Nanobody Design Against a DUF1858 Domain-Containing Protein

The target was a DUF1858 domain-containing protein from Desulfobacterales.

Target sequence: MNSIKQNDITPDMTVLDIIGKYRETEAVFKRYDAAAGECICCNALFETVKEISEKYEIDLQEILRDLHSAISGPG

Starting nanobody, numbered sequentially along the chain: QVQLQESGGGLVQAGGSLRLSCAASGTDFSIIAAGWYRQAPGKERELVAGISVSGSTKYADSVKGRFTISRDNAKNTVYLQMNSLKPEDTAVYYCAVRVSFEGDPGGSYTYWGQGTQVTVSS

Co-folded model of the target and the binder:
């Protein structure tokens, strides 16, 4: 098992905190760019997951689930 | 590849000012976002200031009103103007630059500067 932890991604972590720890999570944020209407990793890199959820009206539980799924593998 | 050249650090008295610069060089890249982080001995590296491609900024609460981040897109350079410096601002400051490369749809990459010491004496 390679550092997969359920509580390792929290709503108070910034986008940069997350993609810096787990590069595979960039793809998750990219999937949400259409809903956001802009590049999240470009324009909200220093915002928390909670903040981008509120700003872009993204379901917080859904994006957290997708982020955790990305670090669990396989995809 | 992207290379970062930091400059502007040093020793300054409390209440003084410094301007840090971080120049990015390389081929076929675009800066998406940039930030300044700092790390004091025995502490975790923390965000001081960040700026996005759109010009949106974010600051640590401890530096709001005293520090200003900016960038010059033509020079691929990011600046941190530090005013009203306090001894607690003493740390190694690291430039971080998030870039994308032409033809790489999978994501972006973070490059870090080597660090520059800022020491604020009372």
């Amino acid at each position: 098992m390679n550092s997969i932890k359920q509580n390792d991604i929290t709503p108070d972590m910034t986008v940069l905190d997350i993609i810096g720890k787990y590069r595979e999570t960039e793809a998750v944020f990219k999937r949400y760019d259409a809903a956001a209407g802009e590049c999240i990793c470009c324009n909200a890199l220093f915002e928390t997951v909670k903040e981008i959820s509120e700003k872009y009206e993204i379901d917080l539980q859904e994006i957290l689930r997708d982020l955790h799924s990305a670090i669990s593998g396989p995809g | 590849q992207v290379q970062l050249q930091e400059s502007g650090g040093g020793l300054v008295q409390a209440g003084g000012s410094l301007r840090l610069s971080c120049a990015a060089s390389g081929t076929d890249f675009s800066i998406i976002a940039a930030g300044w982080y700092r790390q004091a001995p025995g502490k975790e590296r923390e965000l001081v200031a960040g700026i996005s491609v759109s010009g949106s900024t974010k600051y640590a609460d401890s530096v709001k009103g005293r520090f200003t981040i900016s960038r010059d897109n033509a020079k691929n350079t990011v600046y941190l103007q530090m005013n009203s410096l306090k001894p607690e601002d003493t740390a190694v400051y690291y430039c971080a630059v998030r870039v994308s490369f032409e033809g790489d749809p999978g994501g972006s990459y973070t490059y870090w500067g080597q660090g520059t010491q800022v020491t604020v004496s009372s």

All structures and changes in binding described here were computed, and none was checked by experiment.

The first design changed Lys58 to Met in the nanobody's CDR2. The lysine lay against target Phe46 and formed salt bridges with target Glu47 and Glu51. The replacement was predicted to weaken binding, and the starting nanobody remained the parent sequence. The variant could not be placed reliably on the target. Methionine is similar in length but uncharged, so losing the attraction to the glutamates was the likely cause.

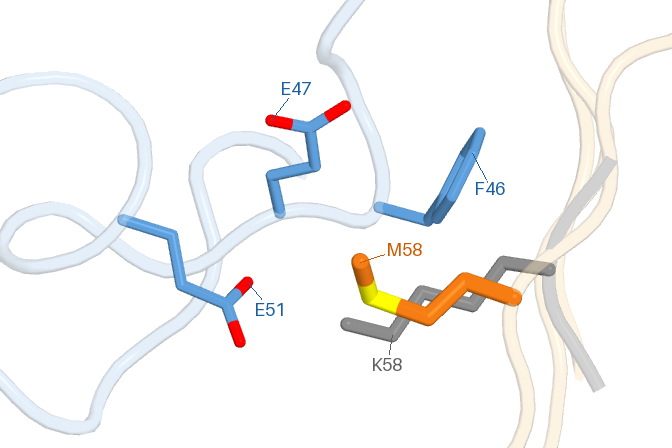
Lys58 to Met near target Phe46, Glu47 and Glu51, with the old side chain gray, the new one orange and target residues blue. These views use one predicted model apiece and draw its polar contacts as dashes; only those that persist from model to model count as bonds in the text.

The second design combined Gly50 to Ile in CDR2 with Tyr109 to Lys in CDR3. The glycine grazed target Phe46, and the tyrosine rested on target Arg23. Predicted binding weakened, and the pair was dropped. No dependable complex emerged, but isoleucine may have crowded Phe46, or lysine may have been repelled by Arg23.

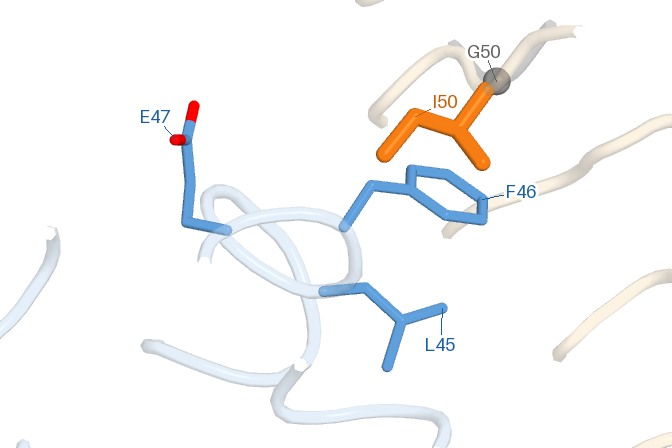
Gly50 to Ile, overlaid on the parent's pose, with target Leu45, Phe46 and Glu47.

Next came Gly50 to Leu together with Arg98 to Tyr in CDR3. Gly50 lay at the edge of target Phe46, while Arg98 contacted target Ile19 and Leu45 and formed a salt bridge with Glu26, close to the like charge of Arg23. This combination was predicted to weaken binding and was set aside. Its binding orientation was uncertain, and either added bulk at position 50 or the missing salt bridge could have been responsible.

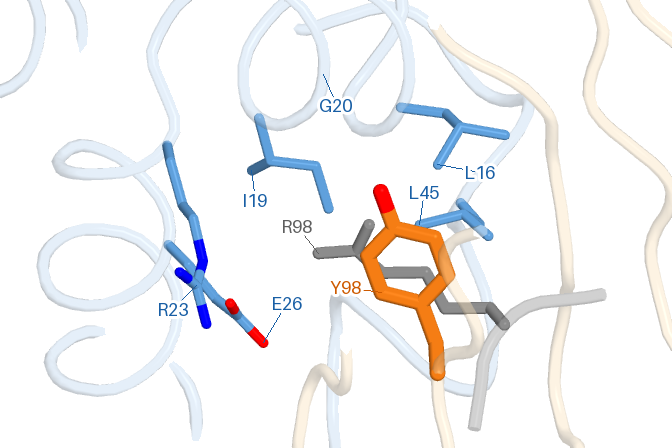
Arg98 to Tyr with target Leu16, Ile19, Gly20, Arg23, Glu26 and Leu45.

Another design paired Ser54 to Gly in CDR2 with Gly106 to Ala in CDR3. The serine hydrogen-bonded to target Asn43, and the glycine brushed target Lys30. Weaker binding was predicted, so the parent sequence stood. The new contacts could not be established. Both replacements alter backbone flexibility and may have disturbed their loops.

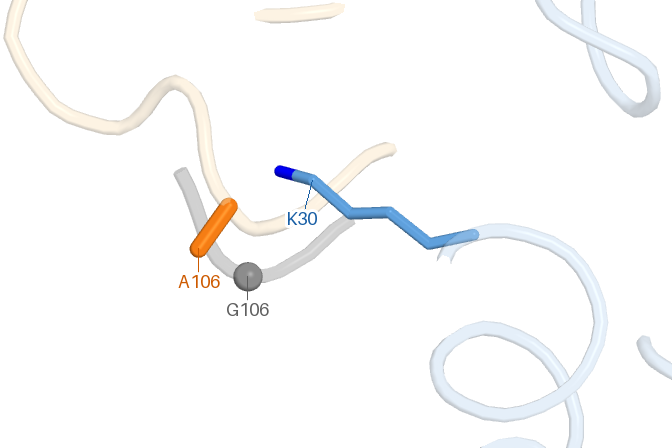
Gly106 to Ala, overlaid on the parent's pose, with target Lys30.

Ala33 to Tyr in CDR1 was then tested with Gly107 to Lys in CDR3. The alanine sat against target Leu45, and the glycine lightly touched target Arg23 and Glu26. Together the replacements were predicted to weaken binding, and neither was kept. The modelled complex was again unreliable. A tyrosine ring may have been too large for the alanine's space, although lysine near Arg23 could also have been unfavorable.

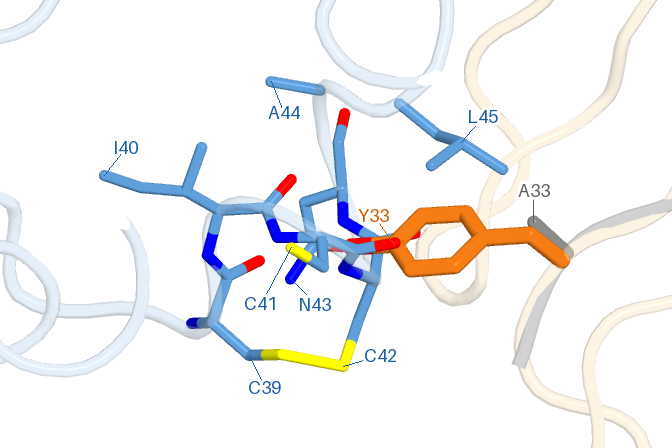
Ala33 to Tyr, overlaid on the parent's pose, with the target segment from Cys39 to Leu45.

The following design combined Val53 to Arg in CDR2 with Arg98 to Tyr. Val53 contacted target Cys42, and Arg98 lay on target Ile19 and Leu45, near both Glu26 and Arg23. The pair was predicted to strengthen binding and became the parent sequence. Arg53 kept the contact with Cys42 and added a hydrogen bond between their backbones. Tyr98 packed against target Ile19, Glu26, Cys41 and Leu45 and hydrogen-bonded to Glu26, while nanobody Lys58 gained a hydrogen bond to the backbone of target Phe46. Tyrosine plausibly suited this partly nonpolar patch because it could engage Glu26 without bringing positive charge near Arg23. The credit could not be divided, but the result cast suspicion on Leu50 in the earlier design containing Tyr98.

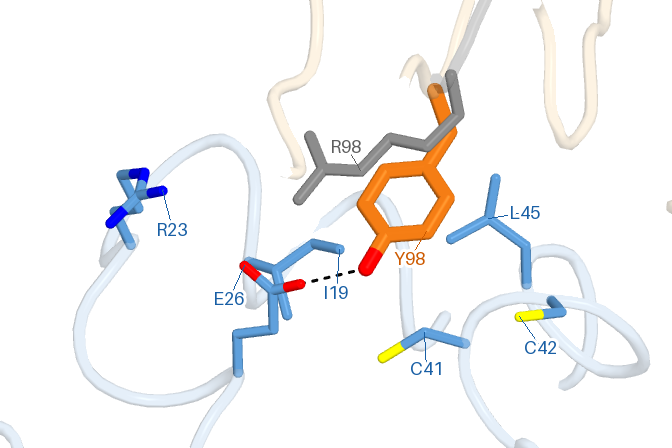
Arg98 to Tyr with target Ile19, Arg23, Glu26, Cys41, Cys42 and Leu45.

Gly50 to Tyr and Ser56 to Val were introduced together in CDR2. The glycine just reached target Phe46, and the serine made no lasting contact. The prediction was for much weaker binding, and both were discarded. No trustworthy arrangement was found. Every larger residue tried at position 50 had fared poorly, suggesting little room there, although each had been accompanied by another replacement.

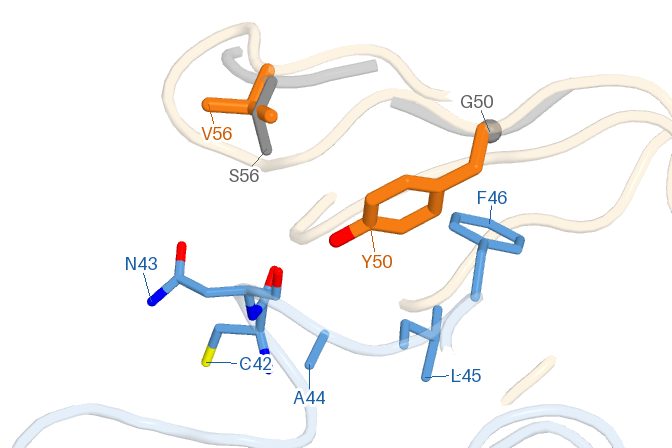
Gly50 to Tyr and Ser56 to Val, overlaid on the parent's pose, with target Cys42 through Phe46.

A single replacement, Thr110 to Leu, changed a CDR3 residue that lay against target Leu16. It was predicted to strengthen binding and entered the parent sequence. Leucine kept the same partner, although nanobody Lys58 lost its hydrogen bond to the backbone of target Phe46. Exchanging a small polar side chain for a moderately larger nonpolar one probably gave a better fit against Leu16.

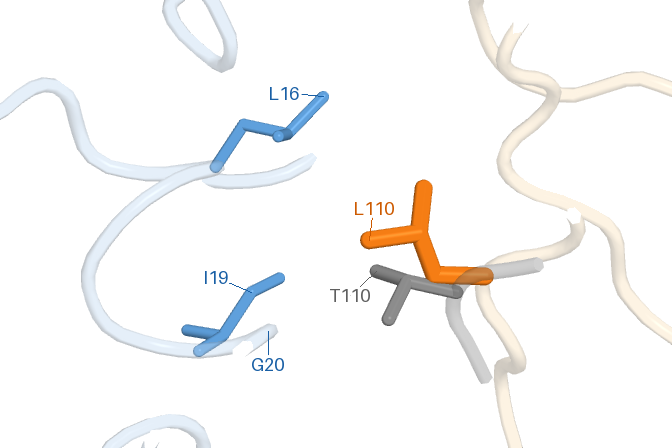
Thr110 to Leu with target Leu16, Ile19 and Gly20.

Ala34 to Met altered a CDR1 residue in marginal contact with target Phe46. Binding was predicted to weaken greatly, and alanine was retained. Methionine made no closer contact. Nanobody Ala33 now packed against Phe46, and Gly106 and Ser108 gained backbone hydrogen bonds to target Arg23 and Glu26, respectively. In CDR2, however, Ser52 lost its packing on target Asn43, Ser54 its hydrogen bond to Asn43, and Arg53 its backbone bond to target Cys42. The longer side chain probably shifted the loops at the expense of CDR2.

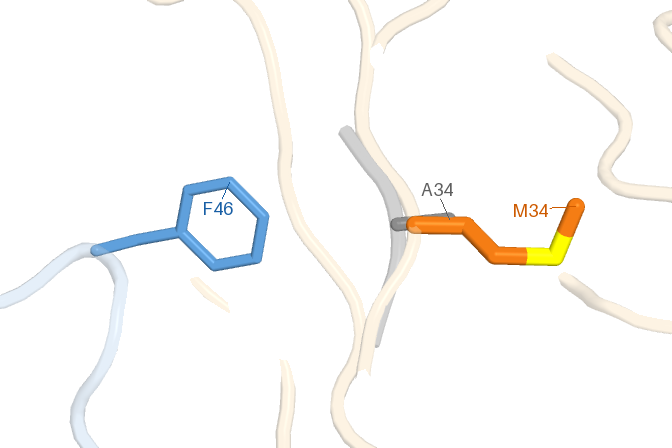
Ala34 to Met with target Phe46.

Two CDR3 replacements followed, Ser100 to Trp and Ser108 to Gly. Ser100 had no consistent partner, and Ser108 only skimmed target Glu26. Stronger binding was predicted, and both were carried forward. Trp100 lay against target Cys42, and the Gly108 backbone hydrogen-bonded to target Arg23 and Glu26. Nanobody Lys58 recovered its bond to the backbone of target Phe46, and Tyr98 its packing on Glu26. The large indole ring probably bridged a gap, while glycine may have let the loop settle against the target helix; this design did not separate the two effects.

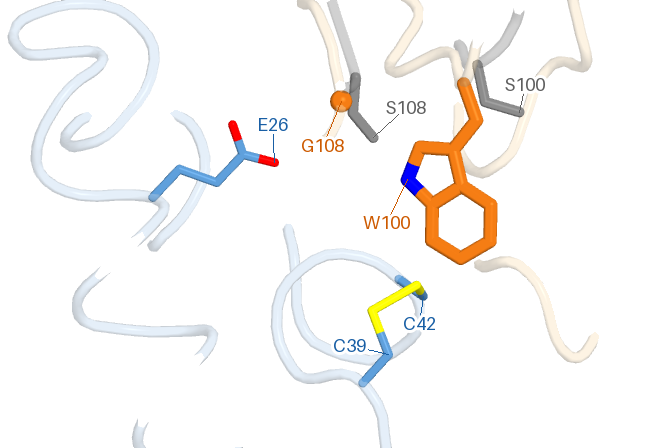
Ser108 to Gly and Ser100 to Trp with target Glu26, Cys39 and Cys42.

The next design changed Ala33 to Ile, where alanine now made glancing contact with target Cys42, Leu45 and Phe46. This was predicted to weaken binding sharply and was not adopted. Isoleucine packed against the same residues, but nanobody Arg53 lost both its packing and its backbone bond with Cys42, and Ser52 lost contact with target Asn43. The extra bulk seemed to wedge CDR2 away, consistent with the earlier result involving tyrosine here.

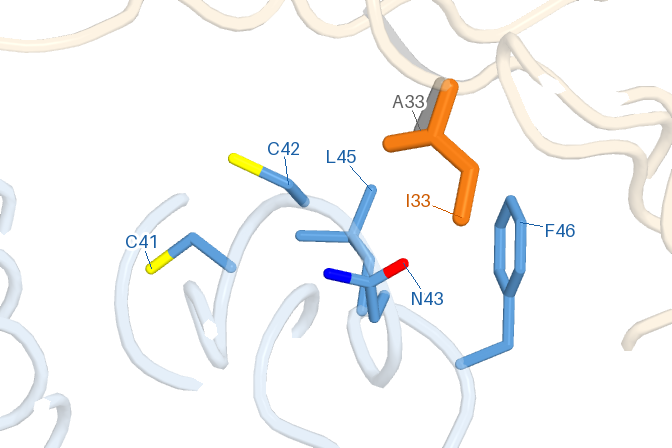
Ala33 to Ile with target Cys41, Cys42, Asn43, Leu45 and Phe46.

Leu110 to Phe replaced the side chain resting on target Leu16. A large weakening of binding was predicted, so leucine stayed. The ring reached target Ile19 and Gly20 as well as Leu16. Elsewhere, nanobody Ser54 lost its hydrogen bond to target Asn43, Lys58 its salt bridge with target Glu47, and Tyr98 its packing on target Glu26. Phenylalanine apparently exceeded the available space and displaced the nanobody, so wider local contact came at a cost across the interface.

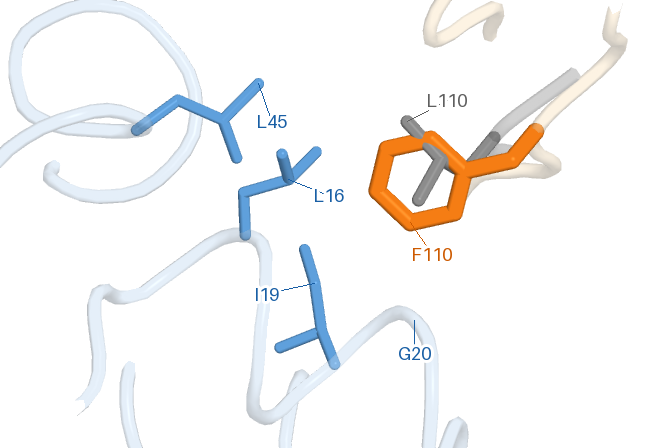
Leu110 to Phe with target Leu16, Ile19, Gly20 and Leu45.

Arg53 to Ile was then combined with Lys58 to Arg. Arg53 packed against and hydrogen-bonded to target Cys42; Lys58 did likewise with target Phe46 and paired with Glu47 and Glu51. The design was predicted to weaken binding, leaving the parent sequence unchanged. Ile53 preserved the Cys42 contacts, and Arg58 kept those with Phe46 and Glu51. The Glu47 salt bridge disappeared, however, as did the bond from nanobody Ser54 to target Asn43. Lysine may fit the glutamate pair better, though an effect of Ile53 could not be excluded.

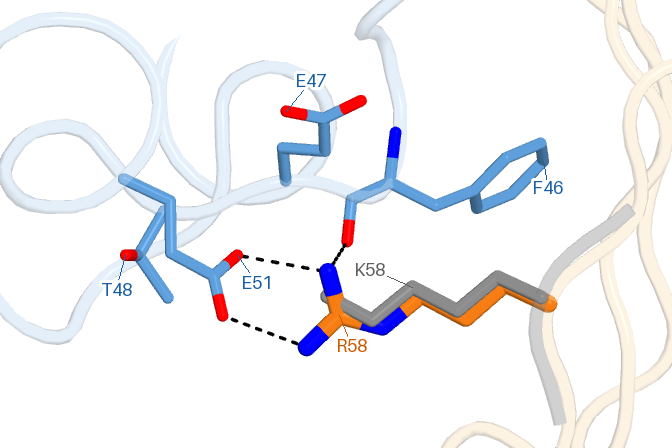
Lys58 to Arg with target Phe46, Glu47, Thr48 and Glu51.

Trp100 to Ile exchanged the residue lying against target Cys42. Predicted binding became much weaker, and tryptophan was kept. Like the original serine, isoleucine made no persistent contact with the target. This suggested that the position needed the reach and breadth of the indole ring, and that nonpolar character alone was insufficient.

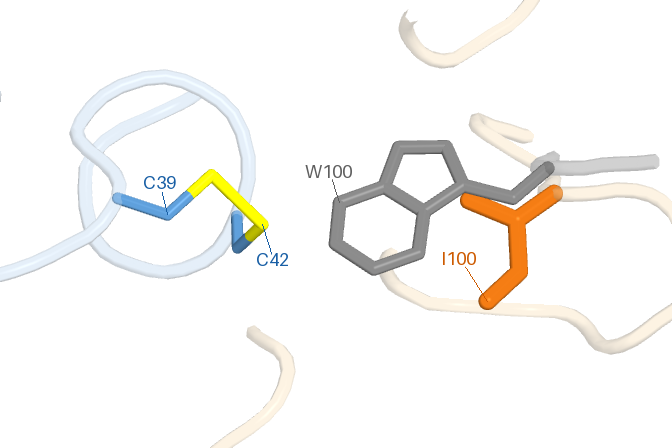
Trp100 to Ile with target Cys39 and Cys42.

Ser54 to Phe changed the residue that formed a backbone hydrogen bond with target Asn43. The replacement was predicted to weaken binding substantially and was dropped. Phenylalanine packed against Asn43, but the hydrogen bond was gone. A bulky ring probably prevented the close approach this polar contact required.

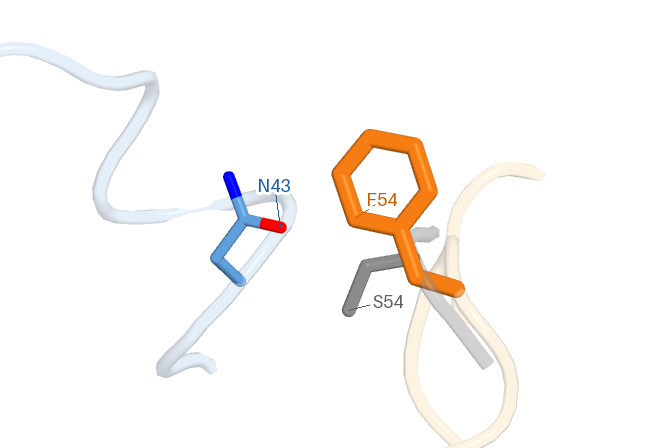
Ser54 to Phe with target Asn43.

Tyr98 to Leu replaced a side chain that touched target Ile19, Glu26, Cys41 and Leu45 and hydrogen-bonded to Glu26. Far weaker binding was predicted, and tyrosine remained. Leucine reached only Cys41 and Leu45. The nanobody also lost the hydrogen bonds from Ser54 to target Asn43 and from Gly108 to target Arg23, along with the packing of Trp112 on target Leu16. Tyrosine's ring and hydroxyl thus appeared to help seat the wider interface.

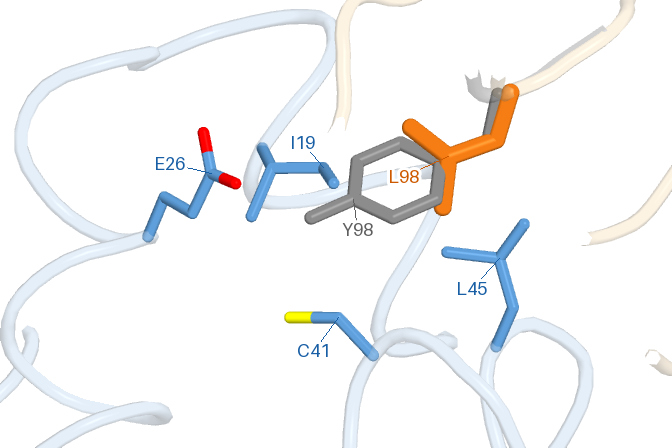
Tyr98 to Leu with target Ile19, Glu26, Cys41 and Leu45.

The best design carried Val53 to Arg, Arg98 to Tyr, Ser100 to Trp, Ser108 to Gly and Thr110 to Leu. It was predicted to bind much more strongly than the starting nanobody, and its interface was modelled with confidence.

Final sequence: QVQLQESGGGLVQAGGSLRLSCAASGTDFSIIAAGWYRQAPGKERELVAGISRSGSTKYADSVKGRFTISRDNAKNTVYLQMNSLKPEDTAVYYCAVYVWFEGDPGGGYLYWGQGTQVTVSS

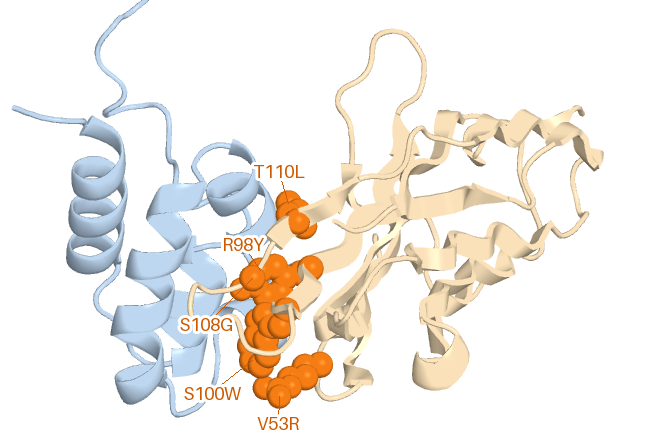
The final complex, with the target pale blue, the nanobody pale orange and the changed side chains as orange spheres.

For this target, the predictions favored nonpolar side chains of the right size, supported by polar contacts. In CDR3, they favored tyrosine at 98 to span target Ile19, Cys41 and Leu45 and bond to Glu26, tryptophan at 100 to reach Cys42, and leucine at 110 against Leu16. Gly108 and Tyr109 lay along the helix bearing target Arg23. In CDR2, the favored arrangement had Arg53 and a small Ser54 making backbone hydrogen bonds at target Cys42 and Asn43, with Lys58 pairing with target Glu47 and Glu51. Framework Tyr37, Leu47 and Trp112, which were never varied, helped cover target Leu16 and Phe46.

The predictions disfavored extra bulk at nanobody positions 33, 34, 54 and probably 50, phenylalanine at 110, shorter aliphatic residues at 98 and 100, and loss of charge at 58. Added packing was generally unhelpful when it cost CDR2 its hold on target Cys42 or Asn43.